Researcher: The target is the Cohnella proteasome lid subunit RPN8/RPN11, which contains a Jab1/MPN metalloenzyme (JAMM) motif.

Target sequence: MRHSPEVQMTEQLLRALIEGCREAIPLEACGVLLGASDDAVLAVHDAVFIPNAAAAPEASFAFEPSAWIAAAFAAQKSRRLVVGFFHSHPASPPLPSDRDLRGWDGFGCHLIIGFRPSEAVRAYKANDDGTWEGLRLSLL

Starting nanobody, numbered sequentially along the chain: QVQLQESGGGLVQAGGSLRLSCAASGNTKILLVMGWYRQAPGKEREFVAAILRDGSAKYADSVKGRFTISRDNAKNTVYLQMNSLKPEDTAVYYCASPSPDYWGQGTQVTVSS

Computed backbone of the complex, before any changes:
Amino acid sequence: MRHSPEVQMTEQLLRALIEGCREAIPLEACGVLLGASDDAVLAVHDAVFIPNAAAAPEASFAFEPSAWIAAAFAAQKSRRLVVGFFHSHPASPPLPSDRDLRGWDGFGCHLIIGFRPSEAVRAYKANDDGTWEGLRLSLL
Amino acid sequence: QVQLQESGGGLVQAGGSLRLSCAASGNTKILLVMGWYRQAPGKEREFVAAILRDGSAKYADSVKGRFTISRDNAKNTVYLQMNSLKPEDTAVYYCASPSPDYWGQGTQVTVSS
Repeated sequence: MRHSPEVQMTEQLLRALIEGCREAIPLEACGVLLGASDDAVLAVHDAVFIPNAAAAPEASFAFEPSAWIAAAFAAQKSRRLVVGFFHSHPASPPLPSDRDLRGWDGFGCHLIIGFRPSEAVRAYKANDDGTWEGLRLSLL
Repeated sequence: QVQLQESGGGLVQAGGSLRLSCAASGNTKILLVMGWYRQAPGKEREFVAAILRDGSAKYADSVKGRFTISRDNAKNTVYLQMNSLKPEDTAVYYCASPSPDYWGQGTQVTVSS
């Protein structure tokens, strides 16, 4: 069994992420996480919102393809690595849905920002069997 | 790690076609976006095209309608079909993945007038 990394980010970044997701309500917000990682720590340094192009954006997300490609190449130019992804649940807790489980290829970590019954953030990784495992999230 | 290997470059007359291939080997599951850049002598490297695993693609304006990017996920290979080639398409073409940051060695495309 592999060691699960701890996810680290500043409180300031987490607030900005939550506020950006709040601005999208009632739609799901989504995007990419930039940073660095090793076996013990996945450090999130920035988050880039990608327009949600899902057919039913109140209950699902899909990255708009041109914006996703642009964000990936912009990260390369700034020598920042994509370390994961995020999306929000405007009307539910930060727990993965069946749709979420199908939509992630398992790269990096995934943050879910939930707003009901109160706002909360959970971090996940994908296991080899396709299940999601919760990760410790530490604020710096 | 991942290695990217381009092939398919060469000399072609204006109006002709070439197909470039980029074969990826190693831990290719981490290659989320793959694409092509090119660099002409004395110019900066420029974006040509990129493709996601689901086949969604983006092109530079200068190649739209003439170039088509595609991928075969089973073979871990990305293709660039270049039609209606012009002398200004002459460059070294690089296969790249910006996340993670991997580059091939480049393949020369020369379009004669």

Modeller: All structures and binding effects here are predictions from computer-generated interfaces, not measurements.

Researcher: What is the verdict on K58L in the binder's CDR2: tighter, looser or the same?

Modeller: About the same, by prediction. Lysine and leucine both rest against target I69, which suggests that this contact needs only a stretch of hydrocarbon. The starting design remains the incumbent.

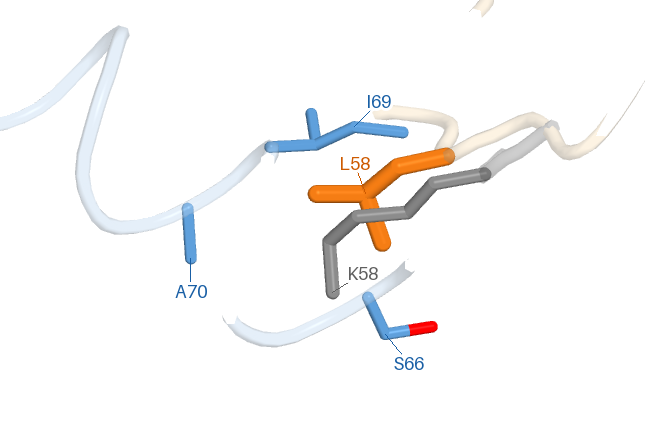
K58L beside target S66, I69 and A70, with the old side chain gray, the new one orange and target residues blue. These views use one predicted model apiece and draw its polar contacts as dashes; the text counts only contacts that most of the models share.

Researcher: Is I30R, in CDR1, predicted to strengthen or weaken binding?

Modeller: Neither. Arginine lies against target F107 as isoleucine does, and its charge finds no new partner. Isoleucine stays.

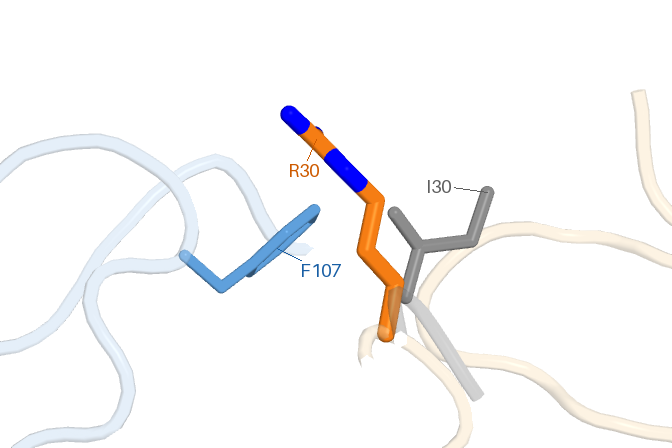
I30R beside target F107.

Researcher: Is I30Y harmful or helpful to the complex?

Modeller: Predicted to be helpful, and this variant becomes the incumbent. Tyrosine keeps the contact with target F107 and also reaches G106. Its broad ring may cover this target loop better than isoleucine or arginine can.

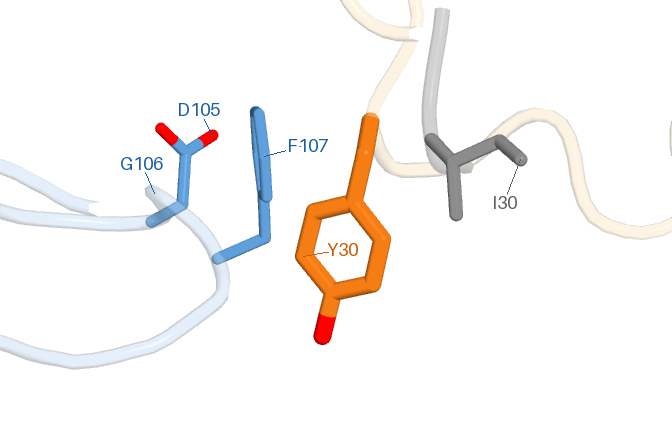
I30Y with target D105, G106 and F107.

Researcher: Were the binder to carry P98L in CDR3, how would it fare?

Modeller: Likely worse than the incumbent. Proline sits against A72, F73 and Q76 on a target helix, whereas leucine keeps only F73. The larger hydrophobic side chain apparently fits this spot less well.

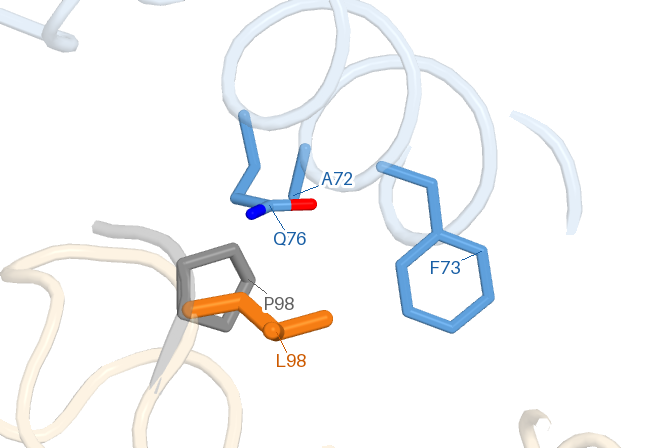
P98L with target A72, F73 and Q76.

Researcher: What would you expect Y102F, also in CDR3, to do to binding?

Modeller: Probably nothing. Either ring only grazes target Q76, so the hydroxyl seems to matter little. Tyrosine is retained.

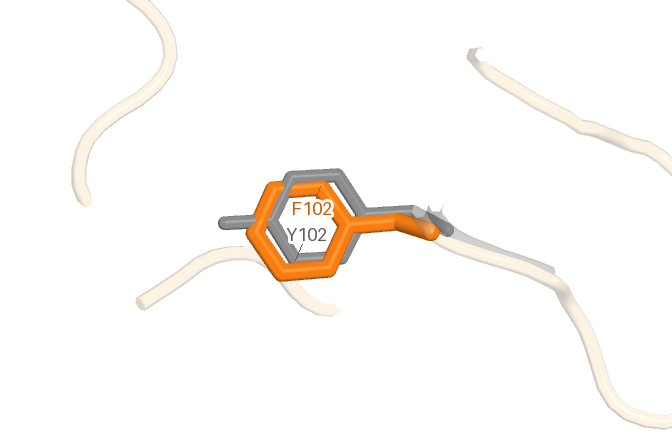
Y102F, with no target residue close enough to draw.

Researcher: Which word fits predicted binding with A96K in CDR3: stronger or weaker?

Modeller: Weaker, by a wide margin. Alanine just brushes target Q76, and with lysine the binder cannot be placed reliably. A long, charged side chain may be hard to accommodate there.

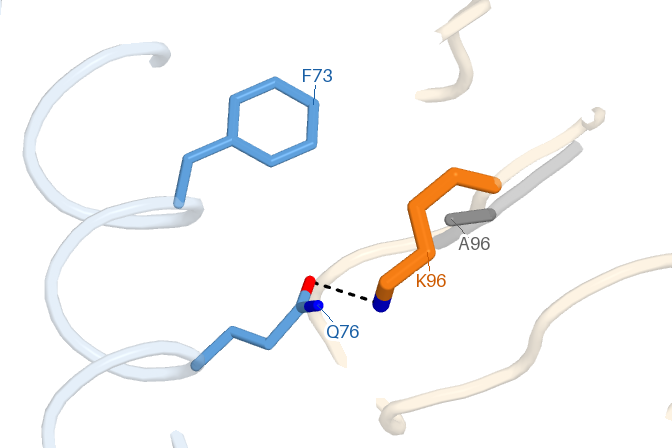
A96K near target F73 and Q76.

Researcher: Your verdict on L52Y in CDR2: tighter, looser or unchanged?

Modeller: Much looser, as modelled. Leucine nestles against target P65, W68 and I69, while the tyrosine variant has no dependable binding arrangement. This nonpolar patch may not accept a long, rigid ring with a polar tip.

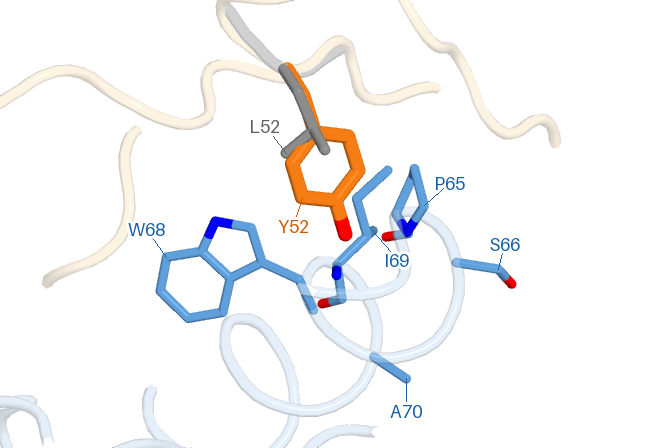
L52Y laid onto the earlier design's pose, with target P65, S66, W68, I69 and A70.

Researcher: Should S97R, in CDR3, strengthen or weaken binding?

Modeller: It is predicted to weaken it greatly. Serine lies at the edge of contact with target Q76, and arginine leaves the binder's placement uncertain. Added bulk or charge could be responsible.

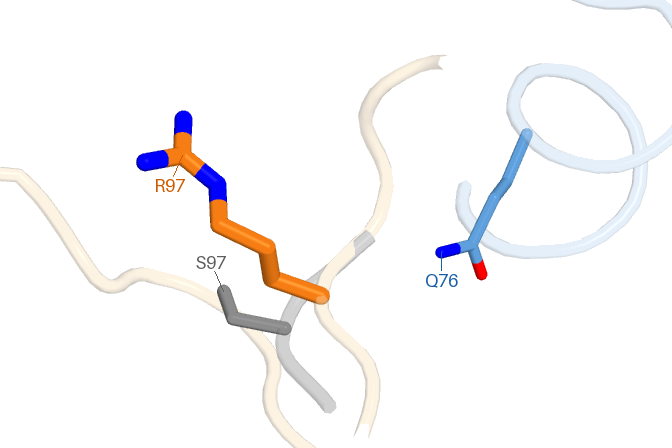
S97R near target Q76.

Researcher: Does L52I help or harm the complex?

Modeller: It is expected to harm it. Isoleucine meets target P65, W68 and I69 just as leucine does, so the contacts alone don't explain the drop. Branching nearer the backbone may spoil the fit.

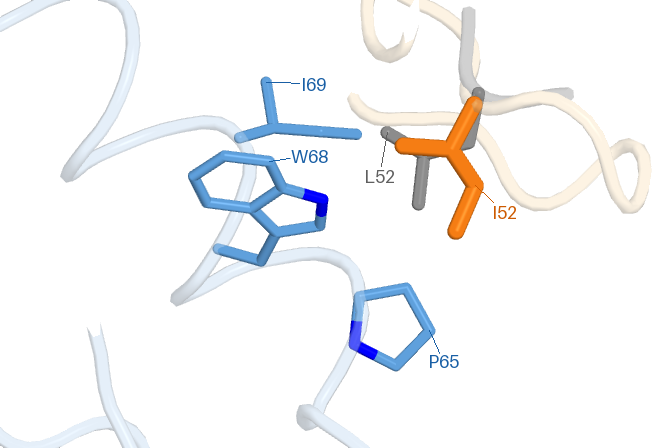
L52I with target P65, W68 and I69.

Researcher: How would a K58W variant compare with the incumbent?

Modeller: Likely worse. Tryptophan keeps lysine's contact with target I69 and adds S66, so touching more of the target is no guarantee of improvement. Since leucine is tolerated here, bulk is a likelier cause than lost charge.

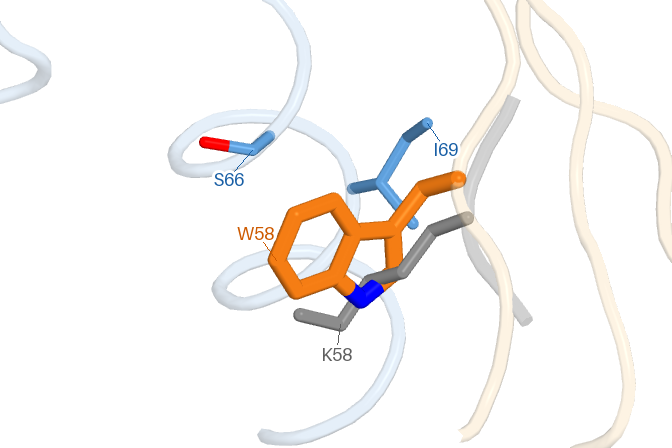
K58W with target S66 and I69.

Researcher: What effect, if any, do you expect from A57T in CDR2?

Modeller: Probably none. Both residues scarcely reach target I69. Elsewhere, binder Y37 gains a hydrogen bond to the target F73 backbone, binder F47 meets target I69, and the binder S97 backbone hydrogen-bonds to target Q76. These bring no clear benefit, so the incumbent still carries only I30Y.

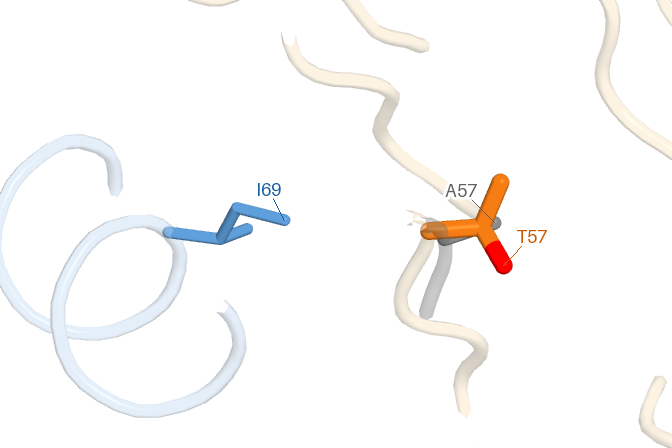
A57T near target I69.

Researcher: Pick the word for binding with P98Q: stronger or weaker?

Modeller: Stronger, in the prediction, and it joins I30Y in the incumbent. Proline's packing against target A72, F73 and Q76 gives way to glancing contacts with A72, Q76 and V82. Meanwhile, binder K58 reaches target S66, binder P100 meets target R79, and the binder S97 backbone hydrogen-bonds to target Q76.

There are losses too: binder Y30 leaves target G106, binder L32 leaves target F85, and binder D101 gives up its hydrogen bond to target Q76. Glutamine's own contacts don't explain the gain. CDR3 may settle differently, though simply removing proline is not enough, given the leucine result.

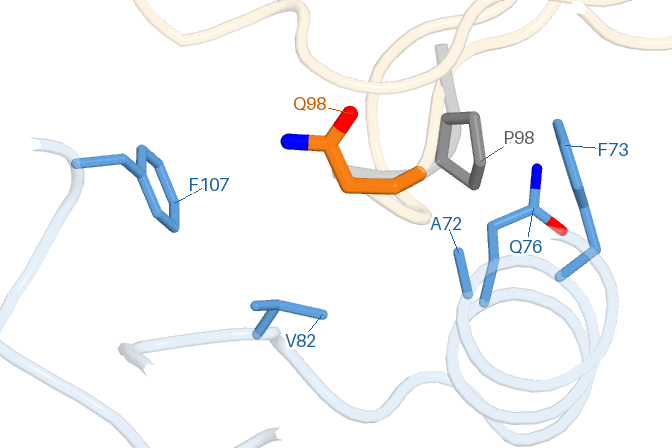
P98Q with target A72, F73, Q76, V82 and F107.

Researcher: Is binding tighter, looser or the same with L52M?

Modeller: Far looser, as computed. Methionine retains leucine's contacts with target P65, W68 and I69, leaving no obvious cause. Its more flexible chain may cost more to hold in place.

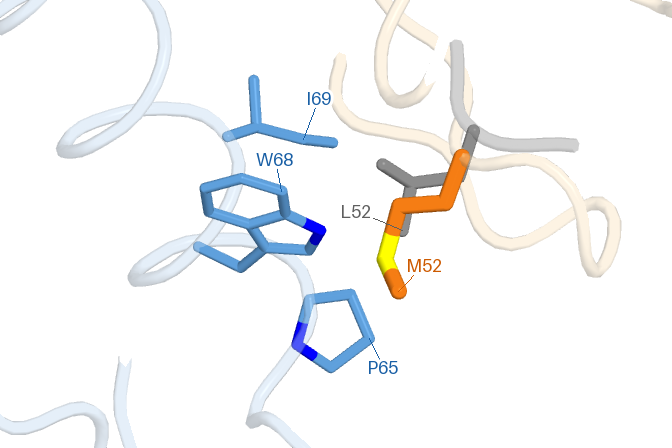
L52M with target P65, W68 and I69.

Researcher: Is V33T, in CDR1, predicted to strengthen binding or weaken it?

Modeller: To weaken it sharply. Valine presses against target W68, A72 and F73, but no convincing complex emerges with threonine. The two are similar in shape, so the likely problem is a hydroxyl in nonpolar surroundings.

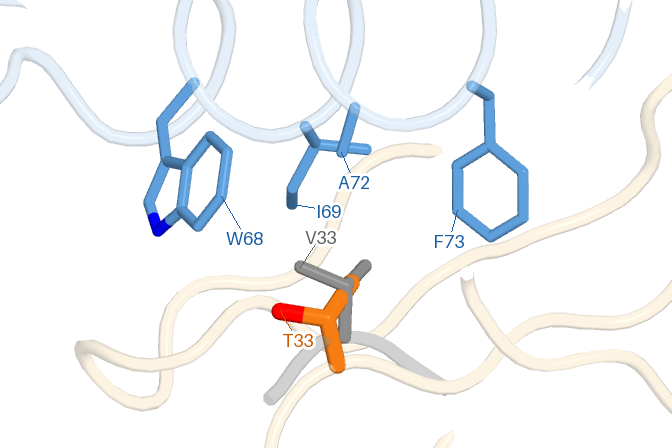
V33T laid onto the earlier design's pose, with target W68, I69, A72 and F73.

Researcher: Is A50W, in CDR2, helpful or harmful?

Modeller: Very harmful, according to the prediction. Alanine fits against target I69 and F73, whereas the tryptophan variant has no trustworthy placement. Where a methyl group already reaches the target, there is probably little room for a large ring system.

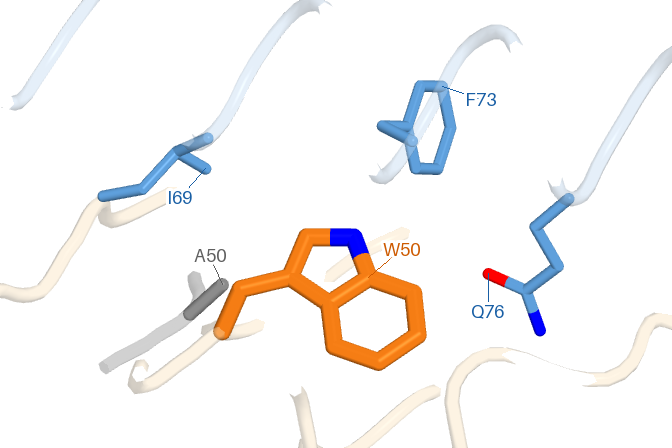
A50W with target I69, F73 and Q76.

Researcher: With A96V, how would the binder fare against the incumbent?

Modeller: Likely better, and the substitution is kept. In the incumbent, alanine only skims target F73 and Q76. Valine makes fuller contact with F73, although binder K58 loses its packing against target S66. A modest nonpolar addition seems to fill a space that lysine does not suit.

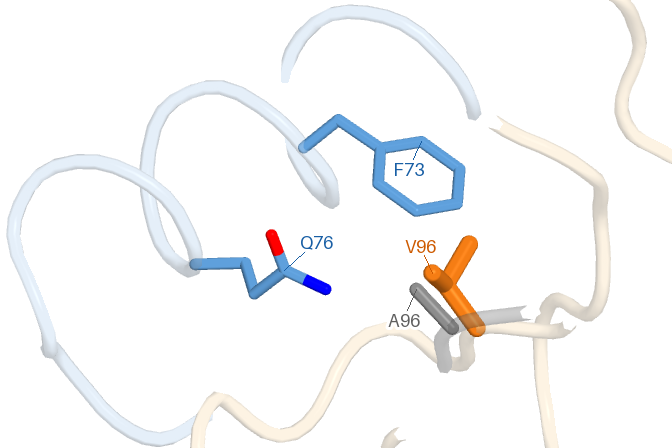
A96V with target F73 and Q76.

Researcher: Stronger or weaker for the L52V variant?

Modeller: Predicted binding is much weaker, so leucine stays. Valine keeps target W68 but loses P65 and I69. It is probably too short to span the patch.

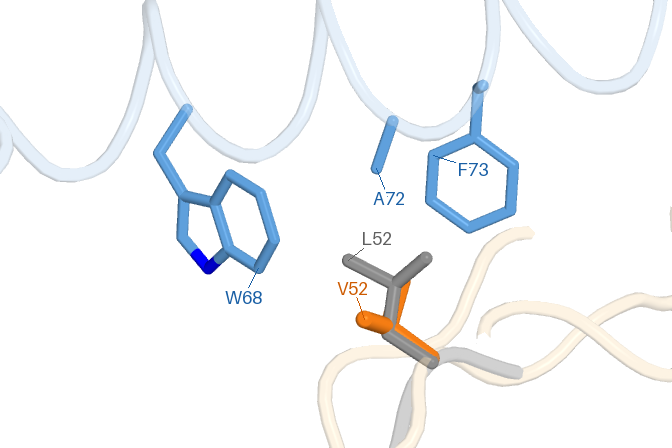
L52V, with the old binder laid onto the new pose, near target W68, A72 and F73.

Researcher: Which design is best overall?

Modeller: The one carrying I30Y, A96V and P98Q. It is predicted to bind far better than the start, and its interface is modelled with confidence.

Final sequence: QVQLQESGGGLVQAGGSLRLSCAASGNTKYLLVMGWYRQAPGKEREFVAAILRDGSAKYADSVKGRFTISRDNAKNTVYLQMNSLKPEDTAVYYCVSQSPDYWGQGTQVTVSS

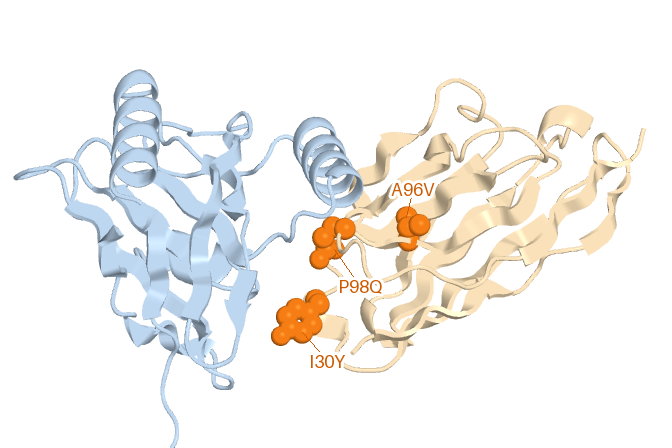
The whole final complex, with the target pale blue, the binder pale orange and the side chains changed by I30Y, A96V and P98Q as orange spheres.

Researcher: What does this target want from a binder?

Modeller: The predictions favor closely fitted nonpolar side chains over the target's helical face of P65, W68, I69, A72 and F73. On the binder, that means leucine at 52, valine at 33 and 96, and a small alanine at 50, with framework Y37 also against target F73. Binder L32 bridges target W68 and F107, and tyrosine is the preferred residue of those tried at binder position 30, beside F107.

Polar contacts accompany this core in the final model. Binder K58 hydrogen-bonds to target S66, the binder S97 backbone hydrogen-bonds to target Q76, and binder D101 forms a salt bridge with target R79. Binder P100 lies against target Q76, R79 and L81. Glutamine is favored at binder position 98, perhaps for its effect on the loop.

On the binder, the predictions disfavor long, charged side chains at 96 and 97, tryptophan at 50 or 58, a hydroxyl at 33, leucine at 98, and every replacement tried for L52, even the conservative ones.